The target is a CENP-V/GFA domain-containing protein from Pseudomonadota: MLAHCQCGALKASVADDAQPTTVLCHCDDCQRRSGSPFGVIAYFAKEAVTVSGEAREYRRGSYSGTALTNGFCPHCGSSVYVLLEKSPALIGVPVGAFADPAFPAPVRAVWEQHRHPWVRTPDGIPTFARGTDGK

The starting design is an 87-residue minibinder: GKSKEERIKEYKKVGKELRKEIKEAQGNSPVQEQMAEELKDIGGDEKLFEEAKKLAKEAIEVLKKPKTEENDKKAKKLLAKLQMLHV

This is the structural model for those sequences.
Amino acid sequence: MLAHCQCGALKASVADDAQPTTVLCHCDDCQRRSGSPFGVIAYFAKEAVTVSGEAREYRRGSYSGTALTNGFCPHCGSSVYVLLEKSPALIGVPVGAFADPAFPAPVRAVWEQHRHPWVRTPDGIPTFARGTDGK
Amino acid sequence: GKSKEERIKEYKKVGKELRKEIKEAQGNSPVQEQMAEELKDIGGDEKLFEEAKKLAKEAIEVLKKPKTEENDKKAKKLLAKLQMLHV
Repeated sequence: MLAHCQCGALKASVADDAQPTTVLCHCDDCQRRSGSPFGVIAYFAKEAVTVSGEAREYRRGSYSGTALTNGFCPHCGSSVYVLLEKSPALIGVPVGAFADPAFPAPVRAVWEQHRHPWVRTPDGIPTFARGTDGK
Repeated sequence: GKSKEERIKEYKKVGKELRKEIKEAQGNSPVQEQMAEELKDIGGDEKLFEEAKKLAKEAIEVLKKPKTEENDKKAKKLLAKLQMLHV
């Protein structure tokens, strides 16, 4: 599987046998990062993903109190990966960077309390008002 | 059936016991400490909790084994799976 920025310079190559954990997040930061009413990130073990090309990183705090890093293309602005200080064994890839309508659907939705009322969560997945830990 | 609040209390109690067992399985390794931290905030969702329980039992068994390159890889894979429950 190949994810890349709009211009193609920053890439995340994912091993063919890797299984994503796809999460739909309504939080304010996922909205601001994506420019959409929610963000959808596929999480992988770091070993399954090779990042190549030039990235610029934006590091911020999160609601959990640990840092989150967004890796984006400095030329076209697209976010291609996310690193979580809380979950250092993982790397997140925004699902949109794959541009693949067959990409696996979210297995859960988090931060439901910030969901726009006209946005529907896929049927049959667990939803959480905040994070999976209730925070 | 049990209320949501009663299920959450039960899950927190079991999570504390599993975290204690992981910490006791192999002393103070960075991977062991990270695994124990991942069980700290298991939510009240039944499917997430059952998966966390399964992964914690596997982790305890791996951490009891000799520290080899193969067993270290198994421990790191289990840590990644535990971390996926919290994203």

The site combines target strands bearing Tyr43, Phe44, Leu90 and Arg108 with loops that include Lys86 to Ala89, Phe128 and Thr132 to Lys135. The binder's fourth helix and tail lie against the strands and the first of these loops, while its central loop and third helix face Phe128, Thr132 and Asp133. All structures and outcomes here are predictions, with no measurement of binding behind them. Each variant is compared with the baseline, the best design so far.

## Asp72 to asparagine

The first variant has asparagine in place of Asp72, a fourth-helix residue with no stable target contact. The result is a predicted loss, and the binder cannot be placed reliably. Interface contacts do not explain why.

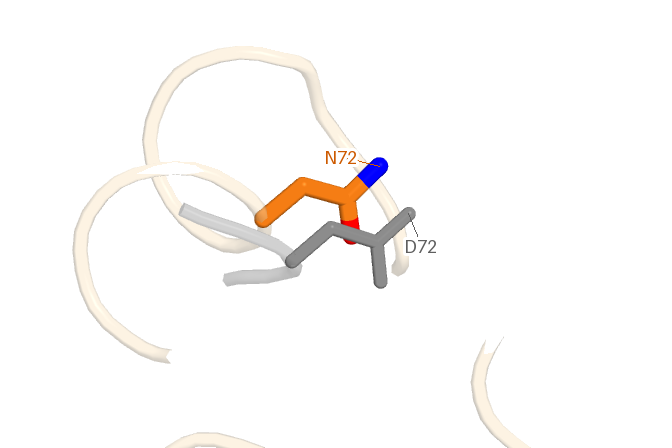
Asparagine (orange) replaces Asp72 (gray), with no target residue (blue in other close-ups) near enough to draw. Only one of the repeated predictions is pictured each time, with dashes for its possible hydrogen bonds; the text goes by what most predictions agree on, which may be fewer bonds.

## Leu85 to phenylalanine

Phenylalanine in place of Leu85 enlarges a fourth-helix side chain that grazes target Arg108 and Thr132. The variant comes out behind in the prediction. Its binding position is uncertain, perhaps because the rigid ring fits poorly.

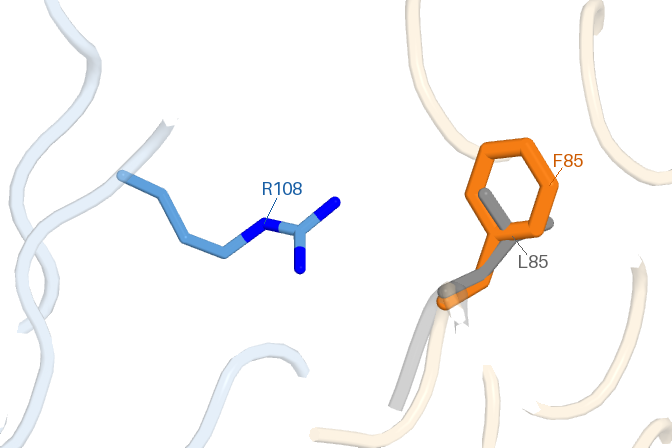
Phenylalanine replaces Leu85 near target Arg108.

## Gly43 to proline

Proline in place of Gly43 alters the central loop where it brushes target Thr132 and Asp133. The modelled interface improves, and this becomes the baseline. Proline rests against Thr132, binder Leu48 reaches target Arg108, and binder Met84 trades target Thr21 for Tyr43. Proline restricts backbone rotation and may steady the loop.

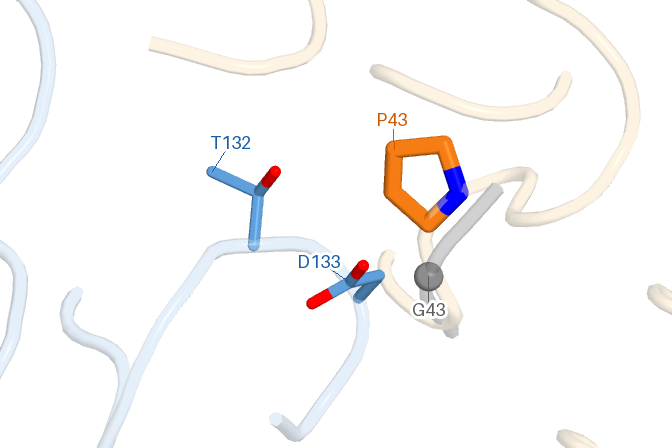
Proline replaces Gly43 beside target Thr132 and Asp133.

## Gly44 to histidine

Next along the loop comes histidine in place of Gly44, which only skims target Thr132. The substitution is computed to be favorable and is kept. His44 forms a backbone-to-backbone hydrogen bond with Thr132, lies against target Asp133 and hydrogen bonds to its backbone. These additions probably outweigh the contact that binder Pro43 loses with Thr132.

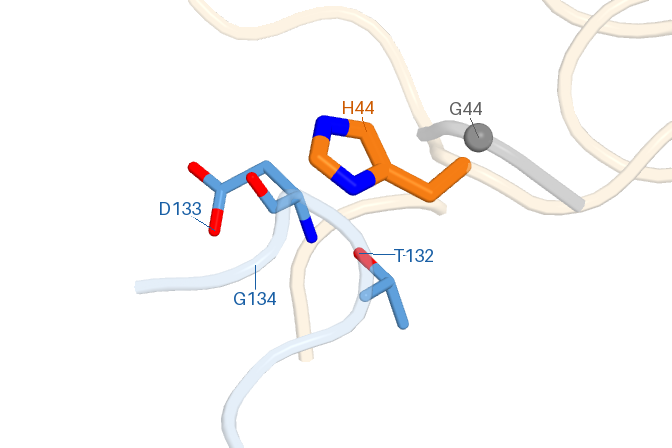
Histidine replaces Gly44 beside target Thr132, Asp133 and Gly134.

## Ala80 to phenylalanine

Phenylalanine in place of Ala80 adds bulk where the fourth helix lightly touches target Ala45, Ala89 and Leu90. This variant is inferior by the score. The ring meets target Phe44, Ala45 and Leu90, but binder Gln83 loses its packing and hydrogen bond with Ala89, and binder Leu48 leaves target Thr132. The ring may wedge the surfaces apart.

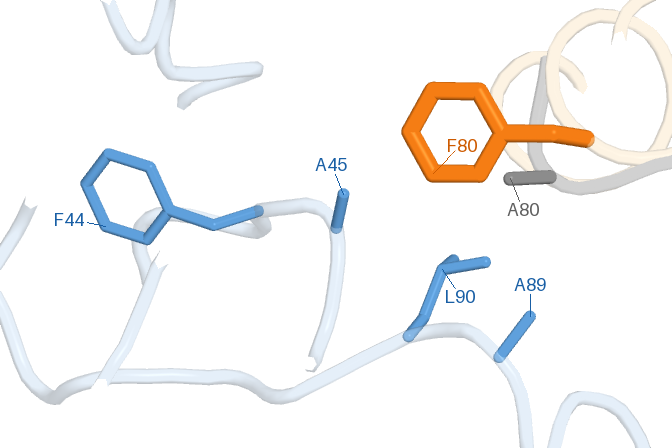
Phenylalanine replaces Ala80 near target Phe44, Ala45, Ala89 and Leu90.

## Val87 to serine

The binder's last residue packs against target Tyr43 and Leu90, and its backbone hydrogen bonds to target Arg108. Serine in place of Val87 brings a large predicted loss. No dependable binding position remains, suggesting that a small hydroxyl group cannot stand in for valine's nonpolar surface.

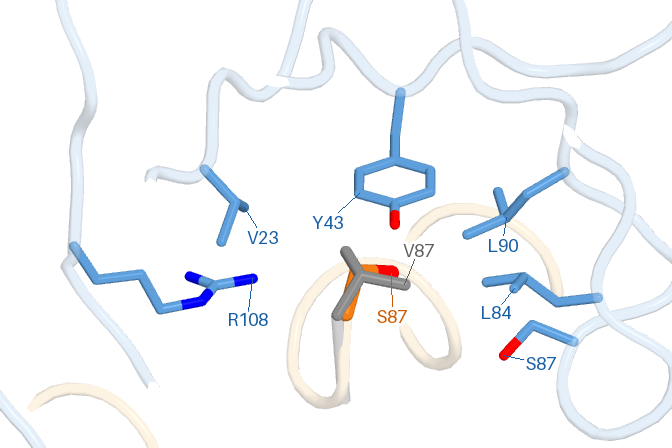
Serine replaces Val87 near target Tyr43, Leu90 and Arg108.

## Asp41 to threonine

In the central loop, Asp41 forms a salt bridge with target Lys135 but also touches the like-charged target Asp133. With threonine in place of Asp41, the modelled interface deteriorates. Threonine still meets Asp133, but the bridge disappears, as does a backbone hydrogen bond from binder Leu85 to target Thr132. The attraction apparently matters more than the repulsion.

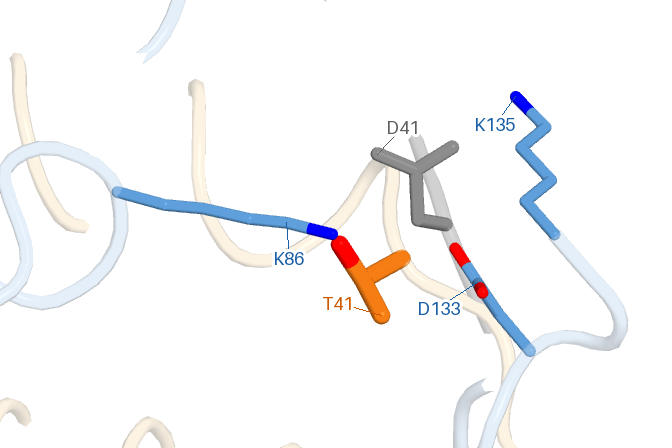
Threonine replaces Asp41 near target Lys86, Asp133 and Lys135.

## Gln83 to methionine

Methionine in place of Gln83 changes a fourth-helix residue that contacts target Ser87, Ala89 and Leu90 and hydrogen bonds to the Ala89 backbone. The substitution is computed to be unfavorable. Methionine keeps the packing and adds target Pro88, which seems too little to repay the missing hydrogen bond.

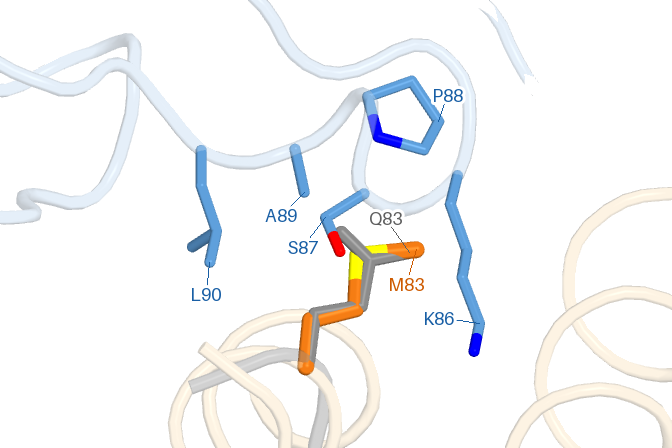
Methionine replaces Gln83 along target Lys86 to Leu90.

## Met84 to valine

Valine in place of Met84 shortens a fourth-helix side chain lying on target Tyr43, Phe44 and Leu90. A predicted loss follows. Valine retains Leu90 and the backbone hydrogen bond to target Arg108, but exchanges both aromatic partners for target Thr21. It probably lacks the reach, and its branched shape is less suited to a helix.

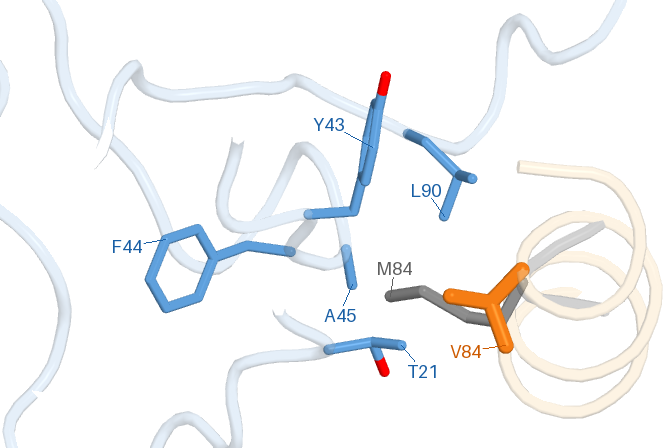
Valine replaces Met84 near target Thr21, Tyr43, Phe44 and Leu90.

## Val87 to aspartate

Aspartate in place of Val87 puts a charge at the tail, where valine meets target Tyr43, Leu90 and Arg108. The variant comes out far behind in the prediction, with no reliable placement. As with serine, lost hydrophobic packing is the likely cause, and the nearby arginine does not appear to compensate.

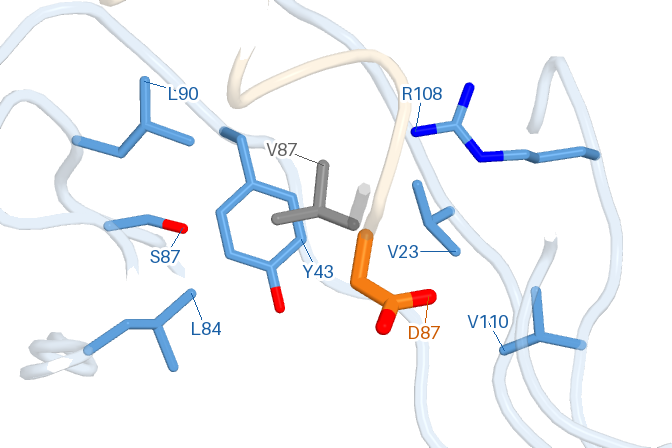
Aspartate replaces Val87 near target Tyr43, Leu90, Arg108 and Val110.

## Leu48 to valine

Valine in place of Leu48 trims a third-helix residue touching target Arg108, Phe128 and Thr132. By the score, it is inferior. Valine merely grazes Arg108, and binder Asp41 loses its salt bridge with target Lys135. Leucine's length may help seat this whole region.

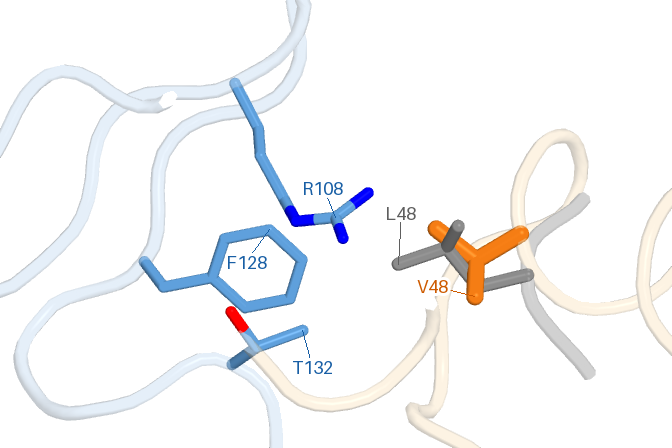
Valine replaces Leu48 near target Arg108, Phe128 and Thr132.

## His44 to glutamine

Glutamine in place of His44 revisits the loop position bonded to target Thr132 and Asp133. The prediction is essentially unchanged, so histidine stays. Glutamine makes the same contacts, implying that the ring itself is dispensable.

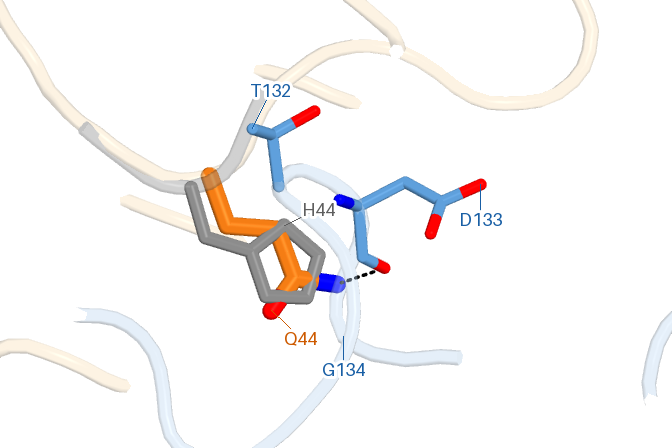
Glutamine replaces His44 beside target Thr132, Asp133 and Gly134.

## Asp41 to proline

Proline in place of Asp41 removes the charge beside target Asp133 and Lys135. The modelled interface deteriorates sharply. Proline scarcely reaches Asp133 and makes no salt bridge. Since threonine also loses the bridge at less cost, proline may additionally distort the loop.

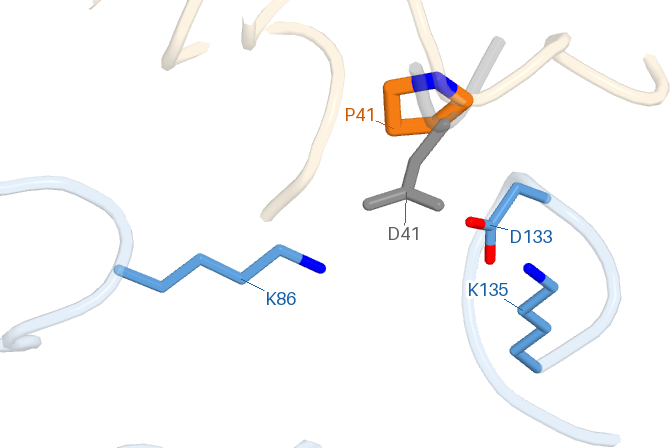
Proline replaces Asp41 near target Lys86, Asp133 and Lys135.

## Asp45 to alanine

Alanine in place of Asp45 shortens a central-loop residue resting on target Phe128. This comes out behind in the prediction. The Phe128 contact survives, but binder Leu48 parts from target Arg108. The contacts offer no clear cause, though aspartate might help shape the loop.

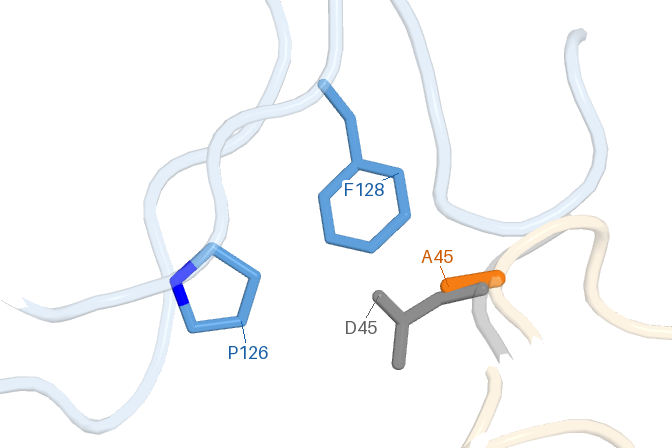
Alanine replaces Asp45 near target Pro126 and Phe128.

## Gln83 to glutamate

Glutamate in place of Gln83 presents a similar shape, now charged, to target Ser87, Ala89 and Leu90. The variant is about level in the prediction and is not kept. Packing persists, with hydrogen bonds to the backbones of Ala89 and Leu90. Read alongside methionine, this suggests that the position needs a good hydrogen-bond acceptor.

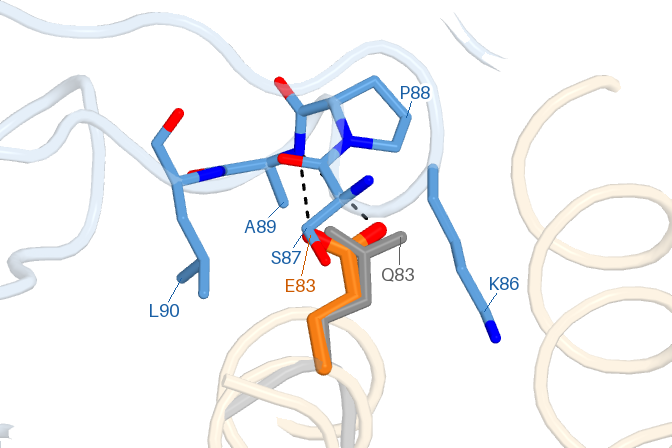
Glutamate replaces Gln83 along target Lys86 to Leu90.

## Glu38 to threonine

Threonine in place of Glu38 alters a second-helix residue in faint contact with target Lys86. A predicted gain makes this the new baseline. Threonine has no persistent target contact, but binder Leu79 and Ala80 now meet target Ala89 and Ala45, respectively, while binder Leu48 leaves target Arg108. The benefit is probably indirect, through a small shift in how the binder sits.

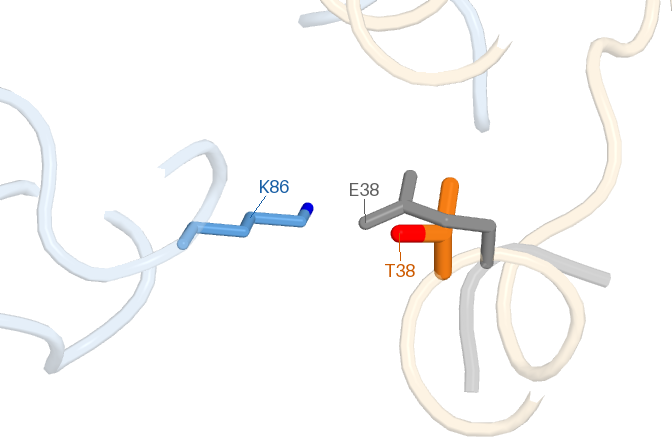
Threonine replaces Glu38 near target Lys86.

## Ile42 to methionine

Methionine in place of Ile42 changes a central-loop residue that just brushes target Asp133. The computed outcome is much the same, and isoleucine stays. Methionine's contact is equally slight, consistent with a peripheral position.

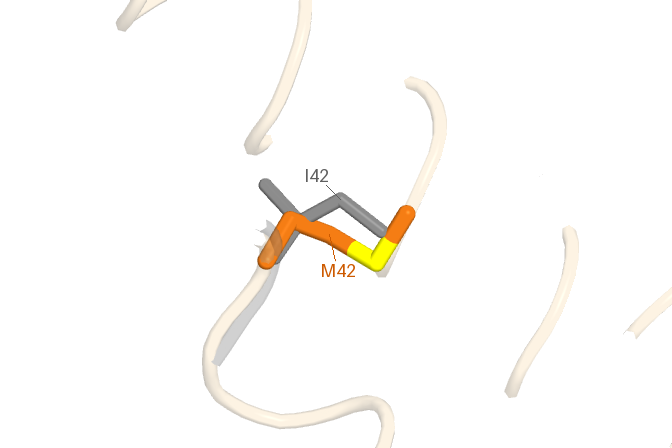
Methionine replaces Ile42, with no target residue close enough to show.

## Gln83 to glutamate, with Thr38

Glutamate in place of Gln83 returns on the current baseline, where glutamine still contacts target Ser87, Ala89 and Leu90. Again the prediction hardly moves, and glutamine remains. Glutamate reproduces the packing and the Ala89 backbone hydrogen bond, which likely explains the tie.

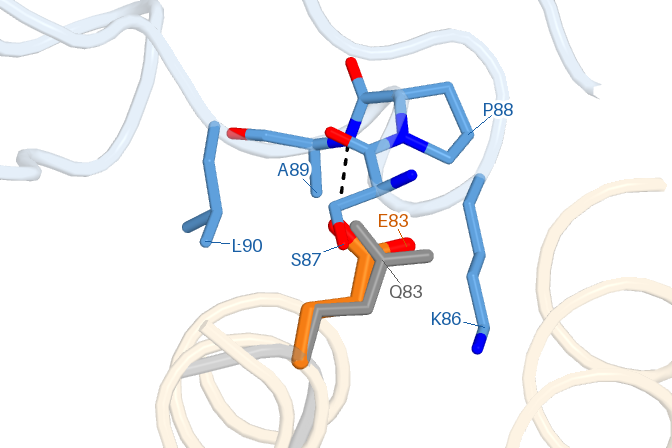
Glutamate replaces Gln83 beside target Ser87, Ala89 and Leu90.

## The final design

The best design carries Thr38, Pro43 and His44 and comes out far ahead of the start in the prediction: GKSKEERIKEYKKVGKELRKEIKEAQGNSPVQEQMAETLKDIPHDEKLFEEAKKLAKEAIEVLKKPKTEENDKKAKKLLAKLQMLHV

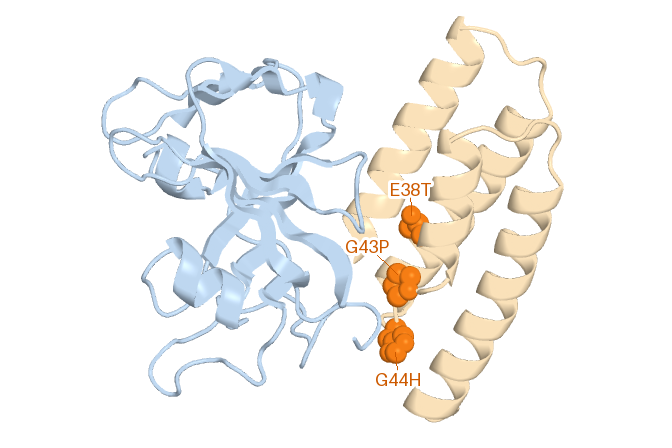
The final complex shows the target in pale blue, the binder in pale orange and the substituted side chains as orange spheres.

On the target's strands, the predictions favor hydrophobic binder side chains of suitable size: long Met84 against target Tyr43, Phe44 and Leu90, terminal Val87 against Tyr43, and small Ala80. The backbones of binder residues 84 and 87 also hydrogen bond to target Arg108. At binder position 83, either glutamine or glutamate can engage the backbone of target Ala89.

Around target Phe128 to Lys135, the predictions favor the binder's salt-bridging Asp41, rigid Pro43 and hydrogen-bonding histidine or glutamine at 44, supported by Asp45 and the reach of Leu48. Binder Thr38 and Asp72 are also preferred, although neither makes steady contact. The predictions argue most strongly against a polar or charged residue at 87 and proline at 41, and also against bulky rings at 80 or 85, shorter side chains at 48 or 84, and a nonpolar residue at 83.